# A nanobody against a Bacillales YCII-related domain protein

The binder covers a largely helical surface of a YCII-related domain-containing protein from Bacillales. Arginines and glutamates sit there among small hydrophobic side chains, near a histidine and tryptophan pair, a strand proline and a loop methionine.

Target sequence: MKFVIHFTTGTAWKQGQPHWKQGLVPHREYVREALAKGILIAGGPFMDHTGGLIILEVDSIEEAQEFAENDPAVIDKKFEAAIYPWEPLEGIFN

Starting nanobody: QVQLVETGGGLVQPGGSLRLSCTASGFDFGFYYMTWYRQAPGKQRELVAVIGPGGSSTNYTDSVRGRFTISRDNTKNMVYLQMNSLKPEDTAVYYCNVDGYDSWGQGTQVTVSS

Modelled complex:
Amino acid sequence: MKFVIHFTTGTAWKQGQPHWKQGLVPHREYVREALAKGILIAGGPFMDHTGGLIILEVDSIEEAQEFAENDPAVIDKKFEAAIYPWEPLEGIFN
Amino acid sequence: QVQLVETGGGLVQPGGSLRLSCTASGFDFGFYYMTWYRQAPGKQRELVAVIGPGGSSTNYTDSVRGRFTISRDNTKNMVYLQMNSLKPEDTAVYYCNVDGYDSWGQGTQVTVSS
């Protein structure tokens, strides 16, 4: 089952500063580990520096919520995460 | 471990061009912002250009905007800086860097003089 995680800026985000000034290396490592586990379908930062998006393949919304809660960027309040169960249209995701 | 190797520097006349290259290893290159910095003698290291993980997002310091182009090839773990219309004030050692790492290569010298 596919889930979209929409990251937006949290209370610890340095307003007006780009992604690379926010100390997001632990978050990038966390997402890279999801790719290595085979659960990351796609993702990346938004080019306007307002957040980012990832797409997960996991078995339940509870697993997607646990993934988001354990993300270092969410723990550090640099991001907030909103989770959406997602059904792609016919295309490269199905 | 992170390794960064800069090449392509040299001596060039004002108005000339150079293409710098950075070979990166020891990390999952496609997940990181990559940057070029430069440092002139007696000055602090300054940001020149930034490129996003996918190669589409770029940013430049004002003094090089329109003259320099940053690019990357994620299949070769390479970052490039195409420098056109070079000026004497572009003279510096140029370094590439990876987002959030306190690890630097040796740099490559660019000298622009008449």

Nothing here is measured: structures and binding outcomes alike are computed. Numbering is sequential along each chain and follows no antibody scheme. Every mutation is in the binder, and each mutant is compared with the template, the best design so far.

## The surface around target Trp20 and Arg28

Tyr33Glu/Asn59Ile changes two neighbours of target Trp20. In CDR1, Tyr33 lies against target His19, Trp20, Arg28 and Pro45, while Asn59 in CDR2 touches Trp20 alone. When the pair is introduced, the predicted complex is far weaker. No reliable pose emerges. Trading a broad ring for a carboxylate may be costly, but the two effects cannot be separated.

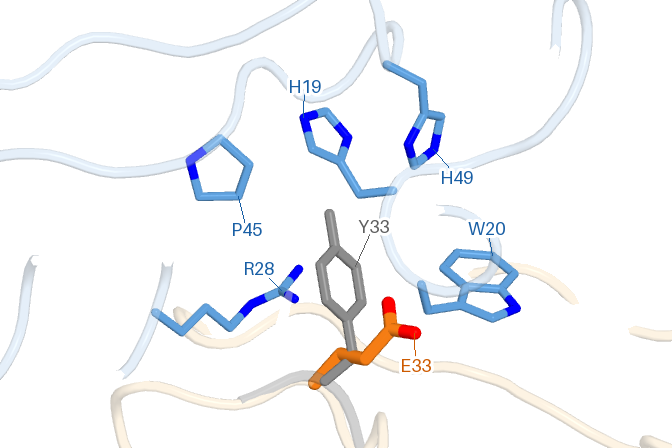
Tyr33Glu laid onto the template's pose near target His19, Trp20, Arg28 and Pro45, with the old side chain gray, the new one orange and target residues blue. The close-ups each come from a single predicted structure, whose polar contacts are dashed; the text goes by what most predictions agree on, which may be fewer bonds.

Tyr32Lys/Gly100Gln replaces a CDR1 tyrosine that hydrogen bonds to target Glu29 and a CDR3 glycine that grazes target Val25. Its effect on binding: probable impairment, and a large one. The model cannot place the binder with confidence. Lysine may be repelled by target Arg28, or glutamine may not fit where glycine does.

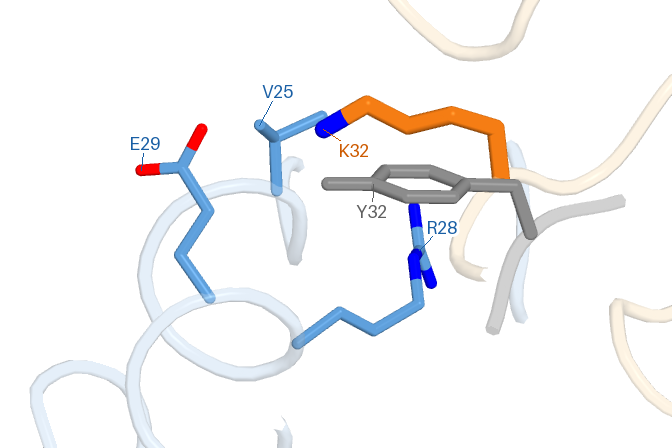
Tyr32Lys beside target Val25, Arg28 and Glu29.

Tyr33Ala alone removes the ring that meets target His19, Trp20, Arg28 and Pro45. Assessed for binding, this mutant is predicted to hold far less strongly than the template. Its placement is uncertain, probably because a methyl group cannot span the surface that tyrosine covers.

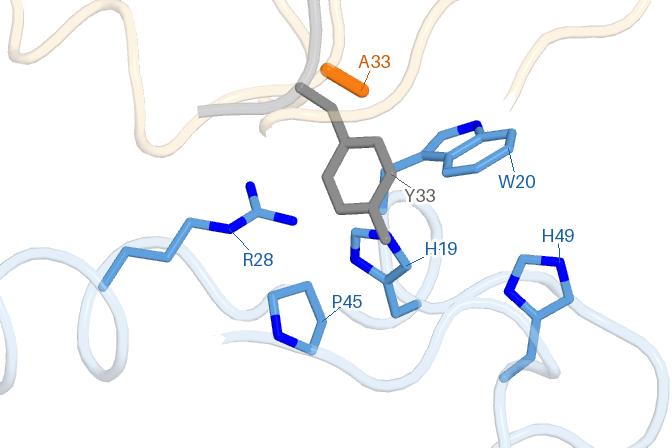
Tyr33Ala among target His19, Trp20, Arg28 and Pro45.

Val50Met lengthens a CDR2 side chain resting against target Trp20. According to the structural model, it sharply decreases binding. No dependable pose remains, so crowding of the indole by the longer methionine is only an inference.

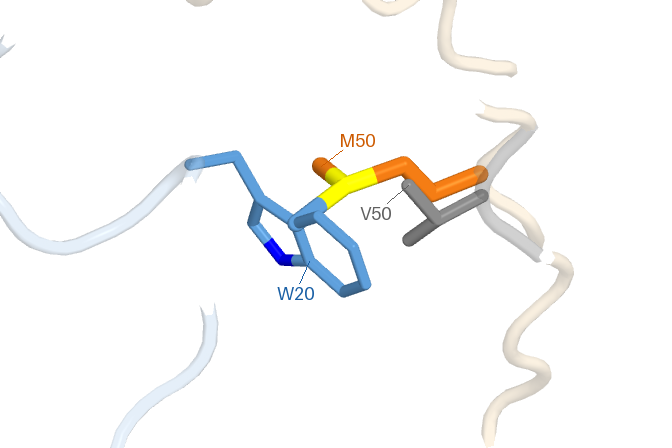
Val50Met next to target Trp20.

## CDR1 and the charged helix

Tyr32Gln puts a flexible amide in place of the phenol bonded to target Glu29. The predicted affinity it confers exceeds that of the template. Gln32 contacts target Val25 and Arg28 and hydrogen bonds to the arginine, while binder Tyr101 gains a hydrogen bond to Glu29. The interface thus seems to add a polar link without leaving the glutamate unpaired. This mutant becomes the template.

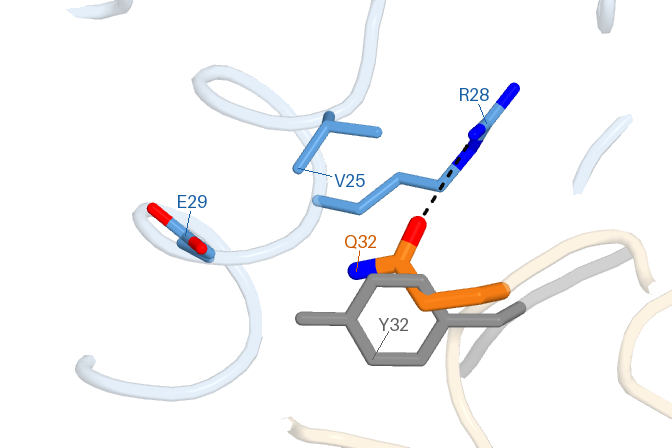
Tyr32Gln with target Val25, Arg28 and Glu29.

Asp28Lys reverses the charge of a CDR1 residue lying against target Arg32. The computed outcome: it greatly destabilizes the complex. The binder has no convincing pose, plausibly because lysine and arginine repel each other.

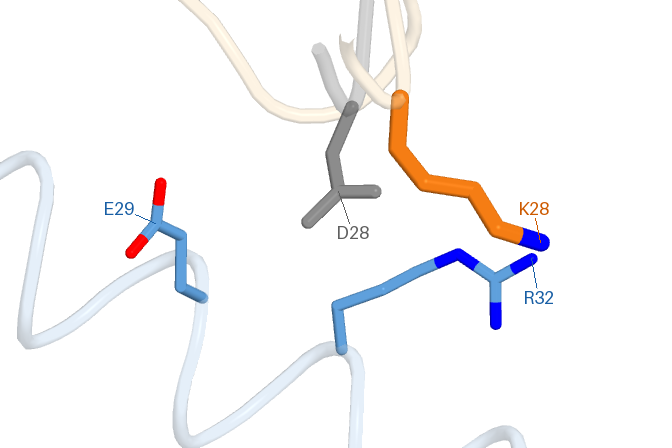
Asp28Lys laid onto the template's pose near target Glu29 and Arg32.

Tyr33Asn/Ser56Arg alters the ring against target His19, Trp20 and Arg28, along with a CDR2 serine touching target Met47. With both introduced, the modelled complex is much weaker. Its geometry is unresolved. Lost aromatic packing could suffice, though a bulky charge beside the methionine may contribute.

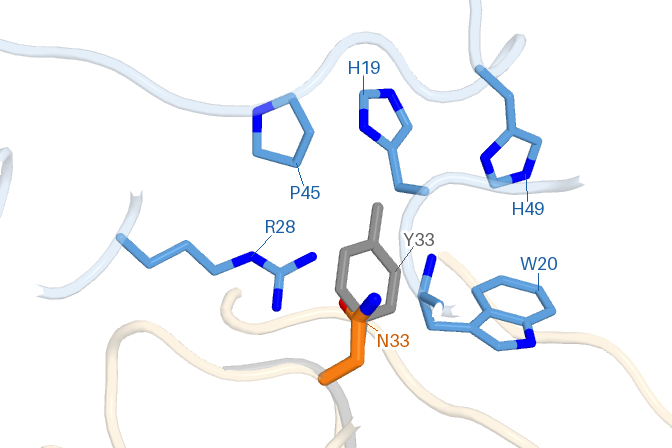
Tyr33Asn laid onto the template's pose near target His19, Trp20 and Arg28.

## CDR3 and the patch around target Trp20 and Val25

Val98Trp enlarges a CDR3 residue that has no consistent contact with the target. Its effect on binding: probable improvement. Trp98 reaches target Val25, and binder Tyr33 gains a hydrogen bond to target His19, although binder Tyr101 loses its bond to target Glu29. The indole likely covers hydrophobic surface beyond valine's reach. Trp98 joins Gln32 in the template.

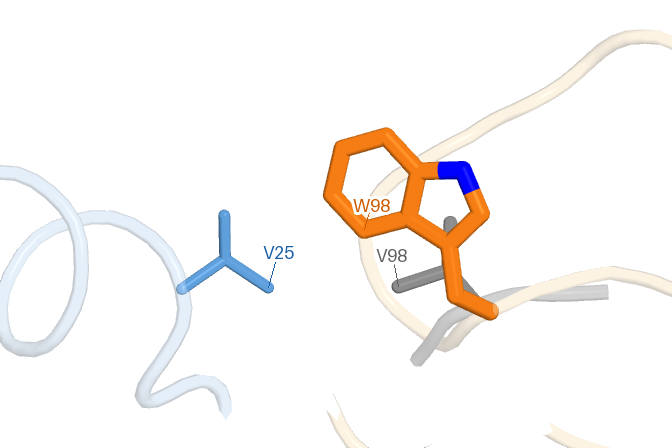
Val98Trp beside target Val25.

Val50Ile/Asp99Met changes the valine on target Trp20 and the CDR3 aspartate that forms a salt bridge with target Arg28. This mutant is predicted to bind far less strongly than the template. No trustworthy pose is found. Methionine cannot pair with arginine's charge, but isoleucine's extra bulk may also matter.

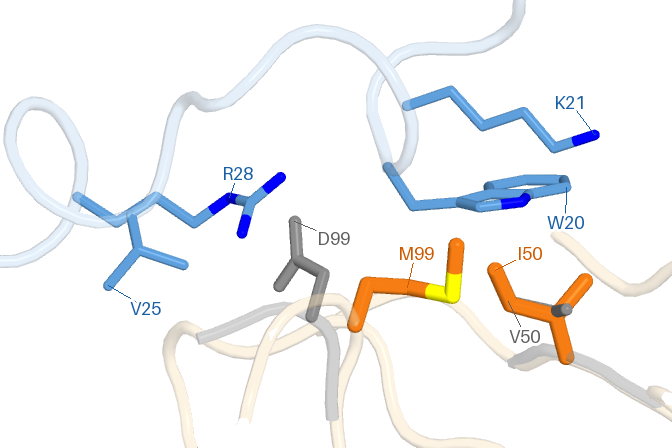
Val50Ile/Asp99Met laid onto the template's pose near target Trp20, Lys21, Val25 and Arg28.

Tyr33Val replaces the tyrosine that now hydrogen bonds to target His19 and also contacts Trp20, Arg28 and Pro45. In the structural model, it greatly decreases binding. The pose becomes uncertain, suggesting that a short hydrophobic branch cannot stand in for the ring.

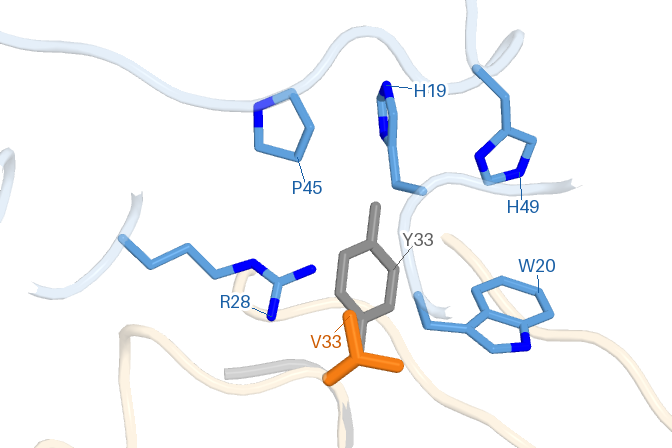
Tyr33Val laid onto the template's pose near target His19, Trp20, Arg28 and Pro45.

## The helix face around target Arg32

Asp28Asn neutralizes the binder residue against target Arg32 while preserving its size. The expected affinity roughly equals that of the template. Asn28 keeps that contact and adds a hydrogen bond to target Glu29, which perhaps offsets the lost charge attraction. The template retains Asp28.

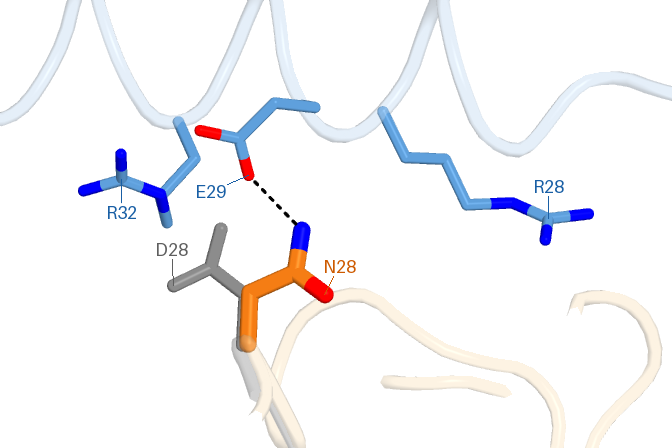
Asp28Asn with target Arg28, Glu29 and Arg32.

Asp28Tyr/Phe31Tyr changes the same aspartate and the CDR1 phenylalanine lying on target Val31, Arg32 and Leu35. The predicted outcome: it stabilizes the complex. Binder Tyr28 lies against target Glu29 and Arg32. Binder Tyr31 contacts target Val31 and Arg32 and makes a backbone hydrogen bond with target Arg28, while binder Asn59 leaves target Trp20. Wider aromatic coverage and the new bond may both help, but neither mutation is isolated. Both enter the template.

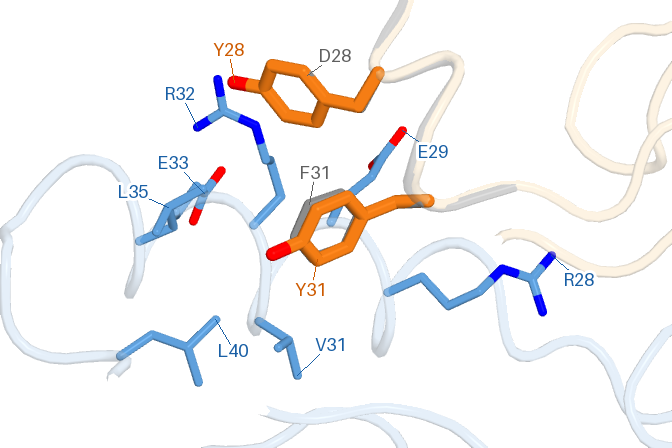
Asp28Tyr/Phe31Tyr along target Arg28, Glu29, Val31, Arg32 and Leu35.

Tyr31Trp enlarges the residue that bonds to target Arg28 and touches target Val31 and Arg32. When it is introduced, the predicted complex is far weaker. Trp31 keeps those interactions and adds packing against Arg28. Binder Tyr28 loses target Glu29, while binder Asn59 regains target Trp20. These contacts do not explain so large a drop, though the bigger ring may shift CDR1.

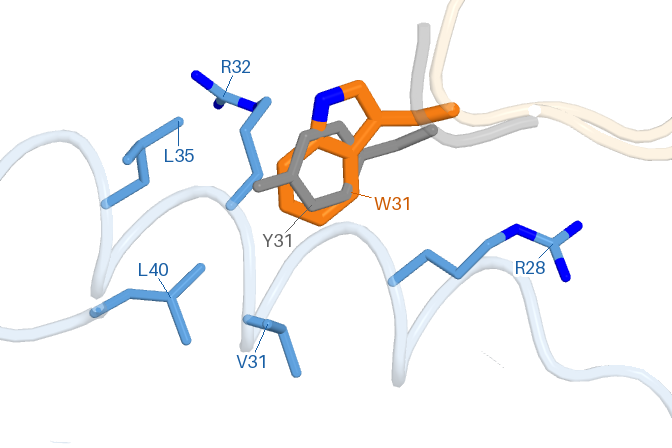
Tyr31Trp near target Arg28, Val31, Arg32 and Leu35.

## Target Met47 and the Trp20 and Arg28 patch

Ser56Leu makes the small polar CDR2 residue on target Met47 larger and hydrophobic. Its effect on binding: probable improvement. Leu56 touches the same loop methionine, whose nonpolar side chain presumably suits leucine better than a hydroxyl. The mutation is carried forward.

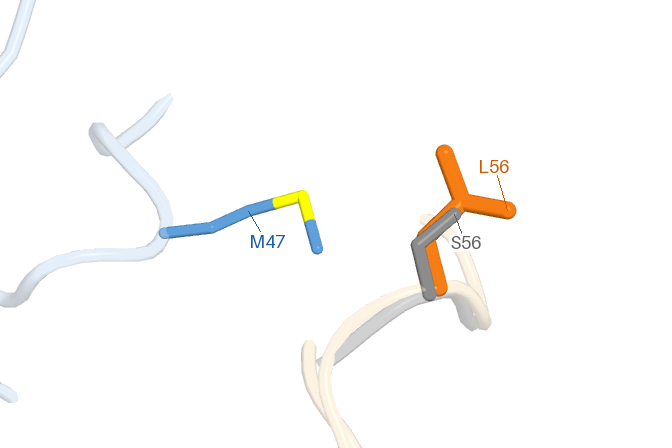
Ser56Leu beside target Met47.

Asp99Leu replaces the carboxylate paired with target Arg28 by a nonpolar group of similar shape. The mutant is computed to bind much less strongly than the template. Leu99 rests on target Trp20, but the salt bridge is gone, and the added packing apparently cannot repay that loss.

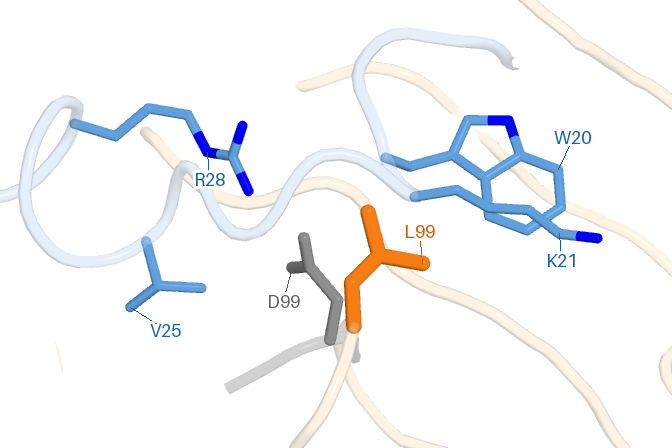
Asp99Leu among target Trp20, Lys21, Val25 and Arg28.

Tyr33Trp/Ser57Val changes the tyrosine bonded to target His19 and lying against Trp20 and Arg28, plus a CDR2 serine touching target Met47. According to the model, the pair severely decreases binding. No clear pose remains. The indole may be too large for this site, although Ser57Val could share responsibility.

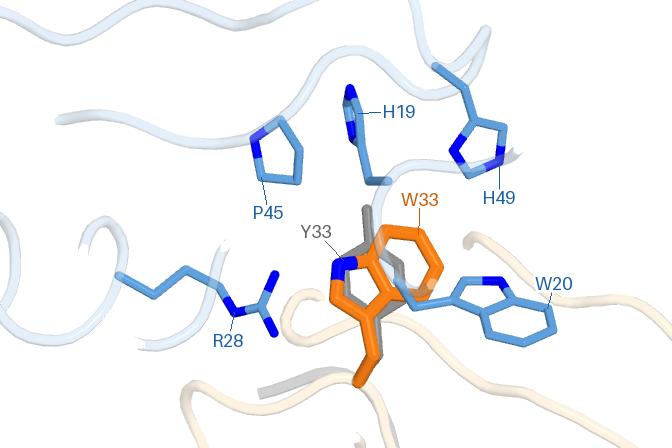
Tyr33Trp laid onto the template's pose near target His19, Trp20 and Arg28.

Tyr33Leu substitutes an aliphatic side chain for the same ring against target His19, Trp20 and Arg28. Its predicted affinity trails far behind the template's. The binder cannot be placed reliably. Leucine lacks both the flat face and the hydroxyl of tyrosine, and either loss may matter.

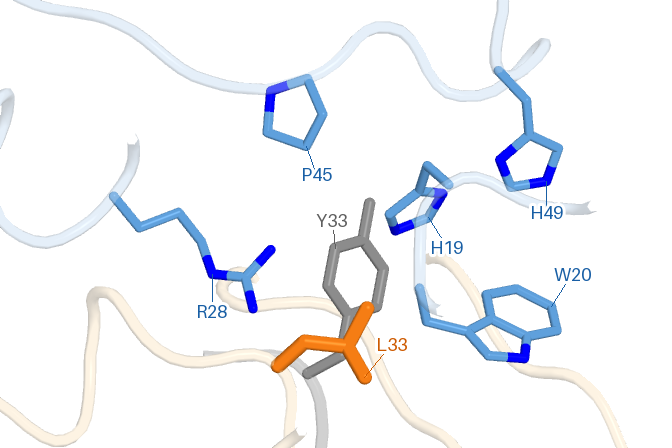
Tyr33Leu laid onto the template's pose near target His19, Trp20, Arg28 and Pro45.

## The whole interface

The best design is Asp28Tyr/Phe31Tyr/Tyr32Gln/Ser56Leu/Val98Trp. Its interface is modelled with confidence, and it is predicted to bind far better than the starting nanobody.

Final sequence: QVQLVETGGGLVQPGGSLRLSCTASGFYFGYQYMTWYRQAPGKQRELVAVIGPGGLSTNYTDSVRGRFTISRDNTKNMVYLQMNSLKPEDTAVYYCNWDGYDSWGQGTQVTVSS

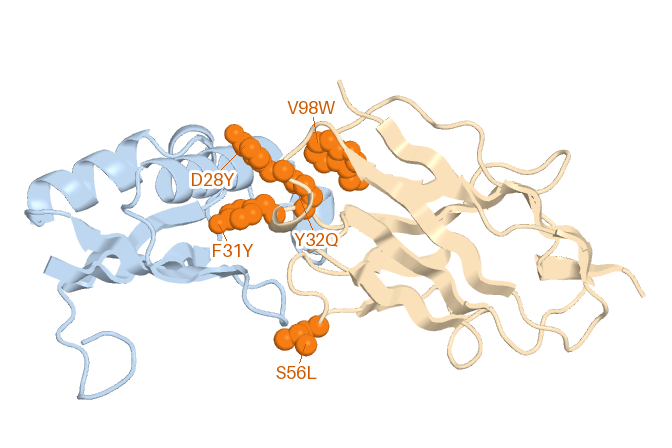
The final complex, with the target pale blue, the binder pale orange and side chains that differ from the start as orange spheres.

The predictions favor a binder that surrounds target Arg28 with polar partners: a salt bridge from Asp99, a hydrogen bond from Gln32 and a backbone hydrogen bond involving Tyr31. They also favor tyrosine at binder position 33, spanning target His19, Trp20 and Arg28. Every mutant that replaces it fares far worse.

Around that centre, the models prefer well-fitted packing. Binder Tyr28 and Tyr31, favored as a pair, cover the helix near target Arg32. Binder Trp98 reaches target Val25, and binder Leu56, alongside Ser57, meets target Met47. Binder Val50 and framework Leu47 rest on target Trp20, and binder Pro53 on target Pro45.

In the binder, the predictions disfavor lysine at 28, tryptophan at 31, methionine at 50 and a hydrophobic replacement for Asp99. Added bulk appears useful where it extends or improves packing while leaving Tyr33 and the salt bridge in place.